# Editing a minibinder against ribonuclease HII

The surface this binder covered on ribonuclease HII, from the Parcubacteria group, was a patchwork of loops and helices. It offered exposed backbone, a few aromatic and aliphatic side chains, and charges of both signs. The binder was a helical miniprotein of 71 residues.

Target sequence: MFMPTRDLEYRLREEGYTAIVGIDEAGRGAWAGPLYAGAVILDDAGAEVLSGIVKDSKVMTAHQRDNAYNAIVANALAWGVGCSSHDEIDTLGLARANQLAAERALQQLTQPYDYVILDGRLTVSFDIPQQSIIDGDAKCLSIAAASIIAKVSRDRVMRECHEQYPEYGFDTHVGYGTREHQTALNTYGACPLHRKSYAPIRALLSL

Starting binder: MTEVEELKEEIAKLFKEFKEEYFDIPKEDAATEFFDFLEHKGIPQERLSKRVKVLQDYQAFLQELIDEAYQ

The two are predicted to dock like this:
Amino acid sequence: MFMPTRDLEYRLREEGYTAIVGIDEAGRGAWAGPLYAGAVILDDAGAEVLSGIVKDSKVMTAHQRDNAYNAIVANALAWGVGCSSHDEIDTLGLARANQLAAERALQQLTQPYDYVILDGRLTVSFDIPQQSIIDGDAKCLSIAAASIIAKVSRDRVMRECHEQYPEYGFDTHVGYGTREHQTALNTYGACPLHRKSYAPIRALLSL
Amino acid sequence: MTEVEELKEEIAKLFKEFKEEYFDIPKEDAATEFFDFLEHKGIPQERLSKRVKVLQDYQAFLQELIDEAYQ
């Protein structure tokens, strides 16, 4: 398919913006565990290195994502990661929890920024110029890099969750709704990491 | 049948198995989780990652399967 580019970032530079952050999340659809967001700022040097390594995350293997993660950490001008817990998802709702994860990722950045580009329909509540881009992780290199940061970070946490609660298959499905996951819910009930506000868990708890 | 056509047929069969197993997964996550599903099924990464043209053909074909499944 296509490699993400810096076309939007260059257009924003022509408009006078100097440091553009790409943001994406991972884990919105999972039945358990946290929601993660990545934030990445690239300069031209970092973008040159990463352009052949960072692809649309939808076509990368787990091994390729791990390699890309290491390359992003080594070559990005700045990067950050934020998360919202399953409790925060249940309490705040998914939309606000998603914004909160992105805002926390922005707060981890060690470099100033003046524009934010985000995947899909994600926004932040901060008063800063921002643009949400449908399929942004396929189109924009910094968003693609952010998606890898979010996905790899979340998958690592879900493997830790599997060590704590090995009954559910978190090392395989990373919390998504699979037949294995449903079978485990039916057999063992929900664990503390399950999102109680989500339909499958809510249905189980109401029985 | 060419190697590409055999791989596409295998991928279509595995995608059907994936959707049966991953019955509640958002469209935007389907491609990534499908690739991880293939790895767990033991599909050699060399068949997918070493052939850029074959990988590009898979990407387009996988997107067709996803679009069809989420109509």
């Amino acid at each position: 398919m296509f490699m993400p580019t810096r076309d939007l970032e260059y257009r924003l530079r022509e408009e006078g913006y100097t440091a553009i952050v790409g943001i994406d999340e991972a884990g919105r659809g999972a039945w358990a565990g946290p929601l993660y967001a990545g934030a990445v700022i690239l300069d031209d040097a970092g973008a040159e290195v990463l352009s052949g390594i960072v692809k649309d995350s939808k076509v990368m293997t787990a091994h390729q994502r791990d390699n890309a993660y290491n390359a992003i950490v080594a070559n990005a001008l700045a990067w950050g990661v934020g998360c919202s817990s399953h409790d925060e998802i249940d309490t705040l709702g998914l939309a606000r929890a998603n914004q909160l994860a992105a805002e926390r990722a922005l707060q981890q950045l060690t470099q100033p920024y003046d524009y934010v580009i985000l995947d899909g329909r994600l926004t932040v509540s901060f008063d800063i110029p921002q643009q949400s881009i449908i399929d942004g992780d396929a189109k924009c290199l910094s968003i693609a890099a952010a998606s890898i940061i979010a996905k790899v970070s979340r998958d690592r946490v879900m493997r830790e969750c599997h060590e704590q609660y090995p009954e559910y298959g978190f090392d395989t499905h990373v919390g998504y709704g699979t037949r294995e996951h449903q079978t485990a819910l039916n057999t063992y009930g929900a664990c503390p990491l399950h999102r109680k506000s989500y339909a499958p868990i809510r249905a189980l708890l109401s029985l | 049948m060419t190697e590409v056509e055999e791989l596409k047929e295998e991928i279509a069969k595995l995608f059907k198995e994936f959707k049966e197993e991953y019955f509640d997964i958002p469209k935007e996550d389907a491609a990534t989780e499908f690739f991880d599903f293939l790895e767990h099924k033991g599909i050699p990464q060399e068949r997918l990652s070493k052939r850029v043209k074959v990988l590009q053909d898979y990407q387009a074909f996988l997107q067709e399967l996803i679009d069809e499944a989420y109509q």

At the outset, the loop after the binder's first helix ran along target Y176 to R179, while its second helix lay against target K58 to M60, R65 and K151. All structures and binding changes described here came from computer prediction, with nothing measured at the bench. Each candidate was built on, and compared with, the best design so far, called the working design.

1. The first candidate combined F23I and F35M. In the binder's loop, F23 had rested against target W31, G177, T178, R179 and Q182; in helix 2, F35 had touched target V59 and M60. Predicted affinity increased, and both edits were kept. I23 gave up W31 and Q182 but held its backbone hydrogen bond to G177. M35 additionally reached target K58 and T61, and binder E39 gained a hydrogen bond to the backbone of target A62. Flexible methionine may have fitted this stretch better than a rigid ring, though neither edit was tested alone.

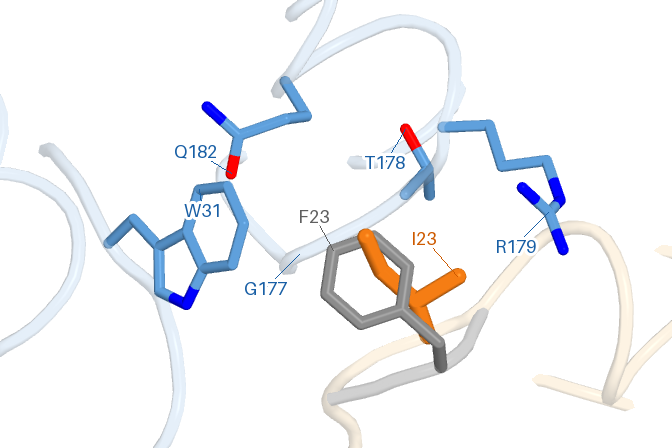
F23I beside target W31, G177, T178, R179 and Q182, with the old side chain in gray, the new one in orange and target residues in blue. Dashes in these pictures mark polar contacts in a single prediction; the text follows the consensus of the predictions, so the two can differ.

2. L48H changed a helix 3 residue that had no lasting contact with the target. The edit was expected to enhance affinity greatly and joined the working design. H48 made no stable contact either, but binder Q56 now lay against target V59 and hydrogen-bonded to its backbone and to target Q64. The new M35–T61 and E39–A62 contacts disappeared. The effect was presumably indirect, perhaps a shift in how helix 3 sat.

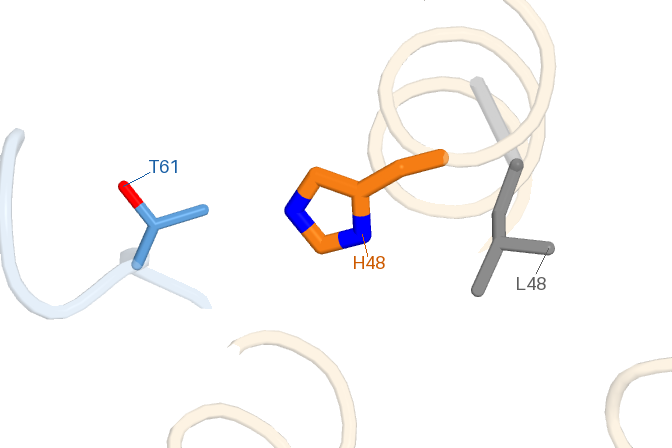
L48H near target T61, with the earlier binder superimposed on the new pose.

3. K19R swapped one positive residue for another in helix 1, where the lysine had been clear of the target. Predicted affinity stayed about the same, so K19 remained. Arginine found no partner either, which probably explained the indifference.

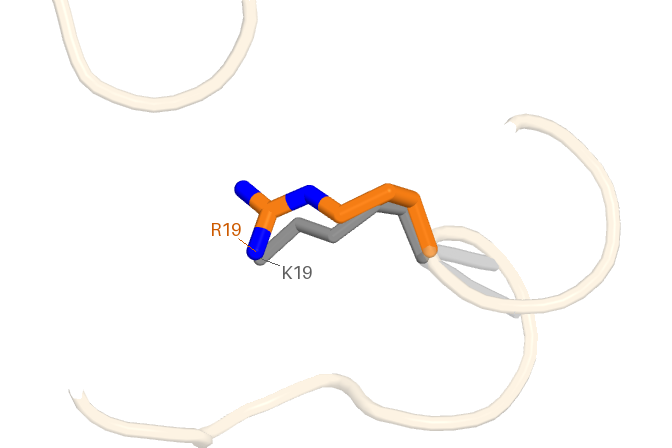
K19R, with no target residue near enough to show.

4. R51L in helix 3 came with E64S in helix 4. Neither original residue had consistently touched the target. Together they increased predicted affinity, and both were carried forward. The replacements also stayed off the interface, but binder E39 recovered its hydrogen bond to the backbone of target A62. Subtle repositioning of the helices may have helped; the two edits' contributions could not be separated.

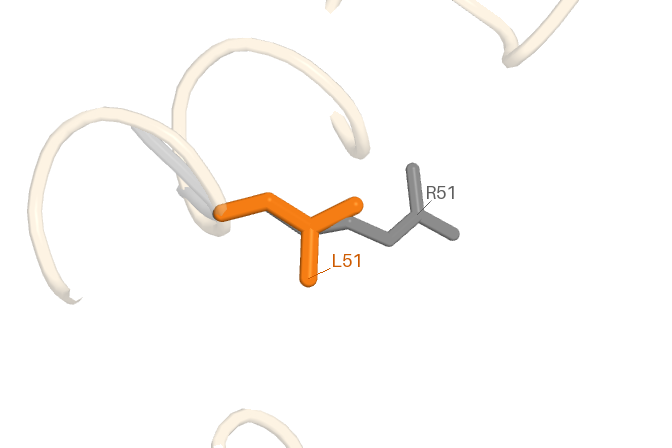
R51L, with no target residue within drawing range.

5. Next came P26A and H40T. The loop proline had nestled against target G29 and Y176, and H40, in helix 2, against target T172. Affinity was expected to change little, and the pair was dropped. A26 lost the proline's contacts and binder D29 lost its hydrogen bond to Y176, while T40 still met T172. Binder Q56 picked up target D56. The lost contacts seemed dispensable or compensated.

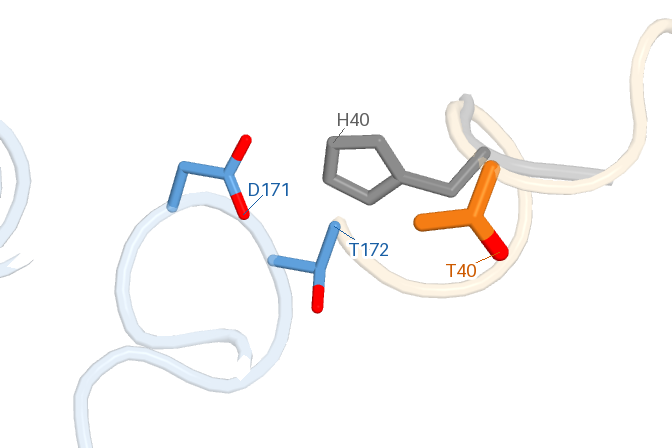
H40T next to target D171 and T172.

6. M35I and Q59D altered two binder residues that had both touched target V59. M35 had also contacted target M60, and Q59, in helix 4, had hydrogen-bonded to target D56. Predicted affinity held roughly level, leaving the working design as it was. I35 touched V59 and T61, and the E39–A62 hydrogen bond was lost. D59 sat near the like-charged D56 but hydrogen-bonded to the backbone of target M1, so gains and losses may have cancelled.

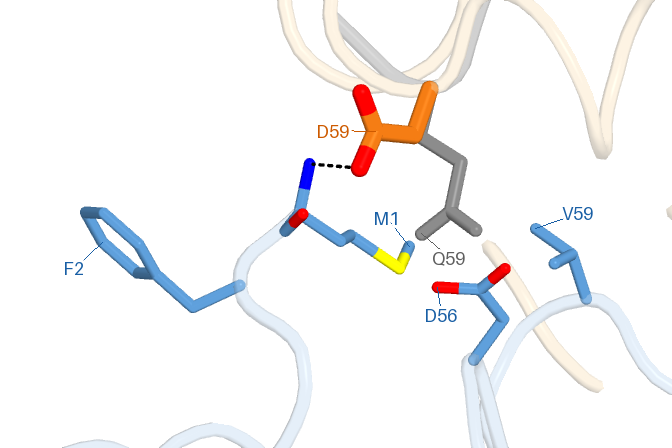
Q59D among target M1, F2, D56 and V59.

7. This candidate carried D29V and Q56N. Binder D29, in helix 2, had leaned on and hydrogen-bonded to target Y176, while Q56 had engaged target V59 and Q64. There was no clear change in predicted affinity, and neither edit was kept. V29 still lay against Y176, and the shorter N56 retained only the bond to the V59 backbone. Those surviving contacts were apparently enough.

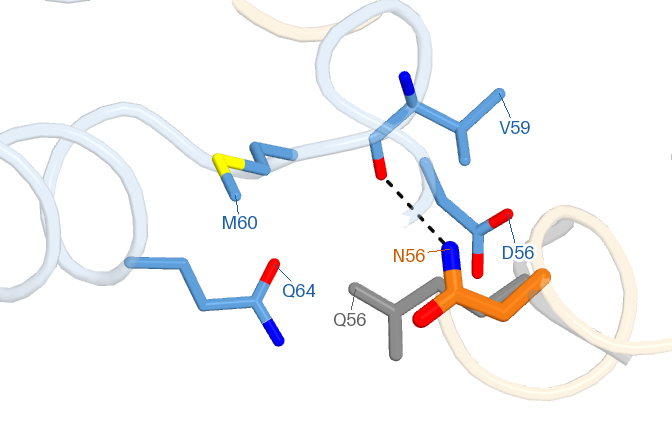
Q56N with target D56, V59, M60 and Q64.

8. Y22K was paired with Q59E. The binder's loop tyrosine had sat against target H173, Y176 and T178, and Q59 against target D56 and V59. Predicted affinity decreased sharply, and the candidate was discarded. K22 reached only T178, neighboring E21 lost several interactions with target T178 and R179, and E59 turned to target M1. Since an acid at position 59 had been tolerated in candidate 6, losing the aromatic ring was the likelier cause, though this was not isolated.

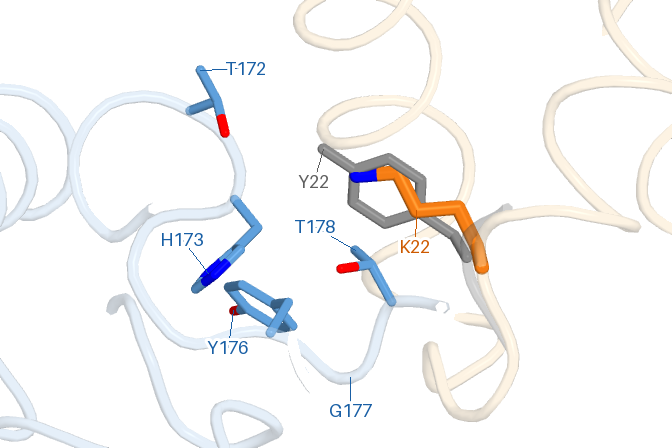
Y22K beside target T172, H173, Y176, G177 and T178.

9. H40W and V52L enlarged two binder side chains, which had touched target T172 and T61 respectively. The pair left predicted affinity essentially unchanged and was set aside. Each replacement kept the same partner and found no other. With histidine, threonine and tryptophan all accommodated, position 40 appeared undemanding about size.

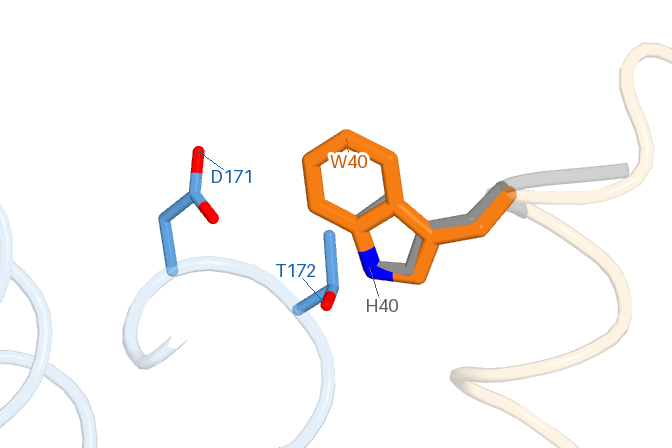
H40W alongside target D171 and T172.

10. T32D was combined with H48L, which restored the original leucine. In helix 2, T32 had rested on target K151, while H48 only grazed target T61. Predicted affinity was about level, so the working design kept T32 and H48. D32 made a hydrogen bond through its backbone to target R65, L48 had no regular contact, and binder P26 lost target Y176. The result was surprising after candidate 2. T32D may have offset the reversal, or the edits from candidate 4 may have made histidine unnecessary.

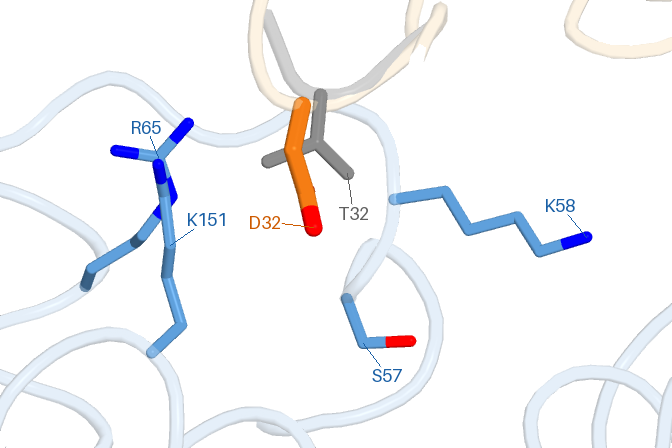
T32D amid target S57, K58, R65 and K151.

11. E21D and I25K came together. At the end of helix 1, E21 had lain against target T178 and R179 and hydrogen-bonded to the backbone of R179 and E180, despite sharing E180's charge. Loop residue I25 had touched target Y176. The pair was expected to reduce affinity substantially and was rejected. D21 kept only the backbone-to-backbone bond with R179, while K25 still met Y176. Aspartate was plausibly too short to do glutamate's job, although the added lysine could also have hurt.

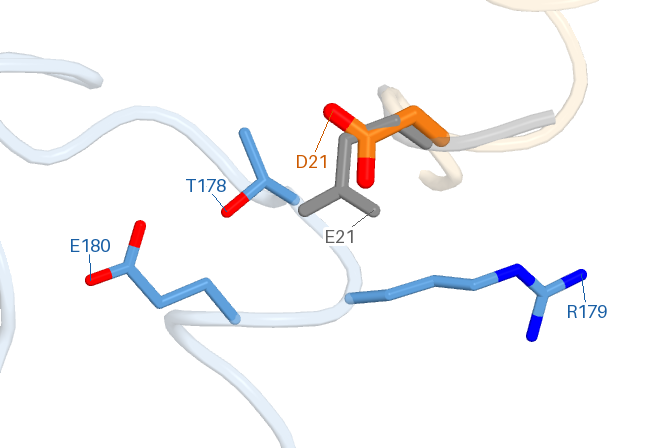
E21D facing target T178, R179 and E180.

12. E21Y, on its own, replaced that same glutamate and its interactions with target T178, R179 and E180. Predicted affinity barely moved, and E21 stayed. Y21 spread across those target residues, kept the backbone bond to R179 and hydrogen-bonded to E180. Negative charge was evidently not required here; reach and a polar tip may have mattered more.

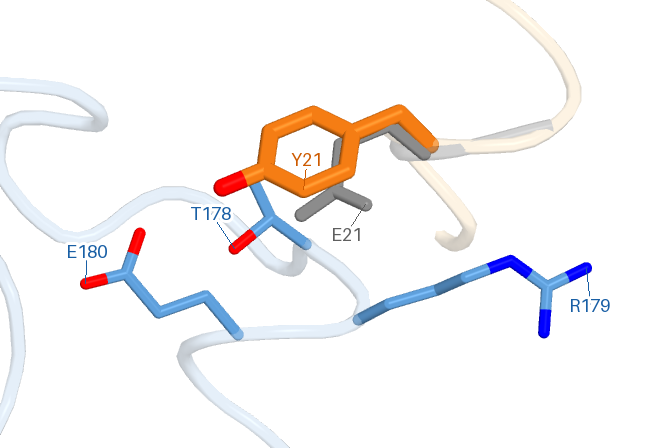
E21Y against target T178, R179 and E180.

13. E21I and Q59I put isoleucine at two polar binder positions, one that had bonded to target R179 and E180, the other to target D56. A large decrease in predicted affinity followed, and both edits were abandoned. I21 kept T178 and the backbone bond to R179, while I59 touched only target V59. Losing side-chain hydrogen bonds was a likely reason, but the blame could not be divided.

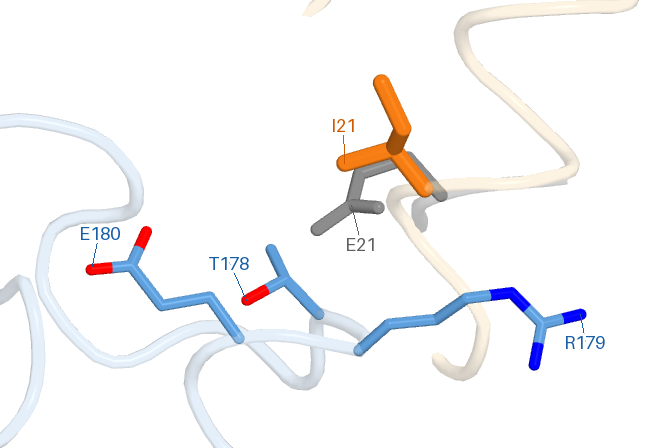
E21I near target T178, R179 and E180.

14. E33K reversed a charge in helix 2, where the glutamate had formed a salt bridge with target K151 and touched target Y176. Affinity was predicted to remain much the same, and the edit was not adopted. K33 still met Y176 but now faced a like charge in K151. Binder Y22, P26 and D29 each lost an interaction with Y176, while T32 and Q59 gained target K58 and M1 respectively. These contacts did not readily explain the tolerance.

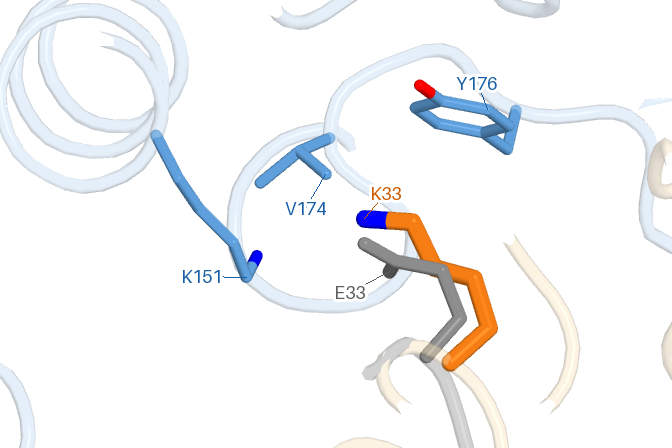
E33K with target K151, V174 and Y176.

15. E21Y returned, now with E39S. Binder E21 had engaged target T178 to E180, and E39, in helix 2, had lain against target T61 and A62, hydrogen-bonding to the latter's backbone. Predicted affinity decreased, so the working design stood. Y21 made the same contacts as in candidate 12, whereas S39 no longer held on to the target. Because E21Y alone had been neutral, E39S was the probable cause, with serine presumably too short to reach.

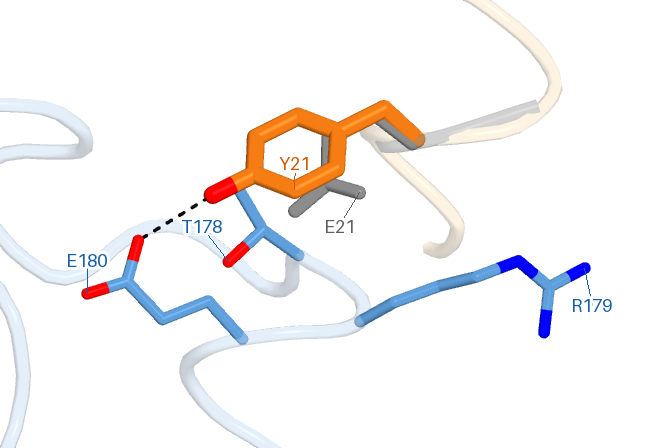
E21Y and nearby target T178, R179 and E180.

16. E39K and Q56I changed the binder residues that had hydrogen-bonded to target A62 and to target V59 and Q64, respectively. They were expected to reduce affinity severely and were not kept. The complex could not be modelled reliably, so no new contacts could be assigned. Neither lysine nor isoleucine has a side chain that accepts hydrogen bonds, which may have loosened this side of the interface.

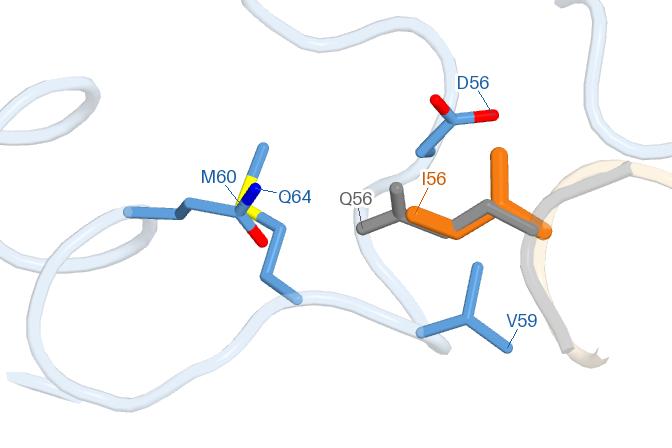
Q56I with target D56, V59, M60 and Q64, the candidate superimposed on the earlier design's pose.

The best design overall was candidate 4, carrying F23I, F35M, L48H, R51L and E64S. Its predicted affinity was far higher than the starting binder's, and its interface was modelled with confidence.

Final binder: MTEVEELKEEIAKLFKEFKEEYIDIPKEDAATEFMDFLEHKGIPQERHSKLVKVLQDYQAFLQSLIDEAYQ

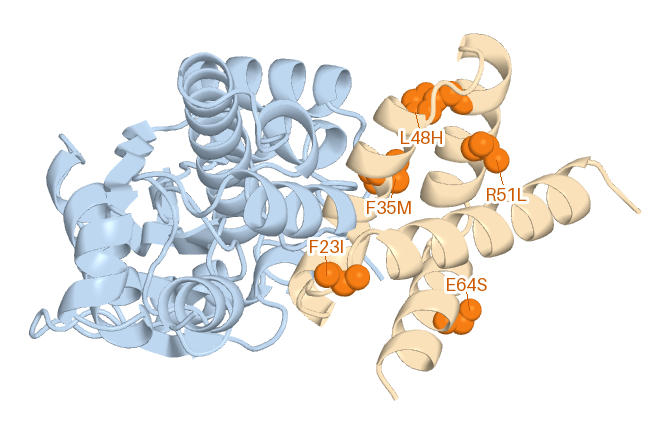
The final complex, with the target in pale blue, the binder in pale orange and side chains that differ from the start as orange spheres.

## What this target wants

The predictions favored a binder gripping two patches. Along target H173 to E180, binder positions 21, 23 and 24 made backbone hydrogen bonds with R179 and G177. That segment did best with a long, polar-tipped residue at 21 (glutamate or tyrosine), tyrosine at 22 and isoleucine at 23 and 25. Along target V59 to Q64, the favored set was an aliphatic side chain such as methionine at binder position 35, glutamate at 39 and an amide at 56.

The predictions argued against serine at binder position 39. Other edits to avoid were implicated only in pairs: aspartate or isoleucine at 21, lysine at 22, 25 or 39, isoleucine at 56, and glutamate or isoleucine at 59. Position 40 and even the salt bridge from 33 were forgiving. Binder positions 48, 51 and 64, with little or no target contact, featured in predicted gains, so residues behind the interface also deserved attention.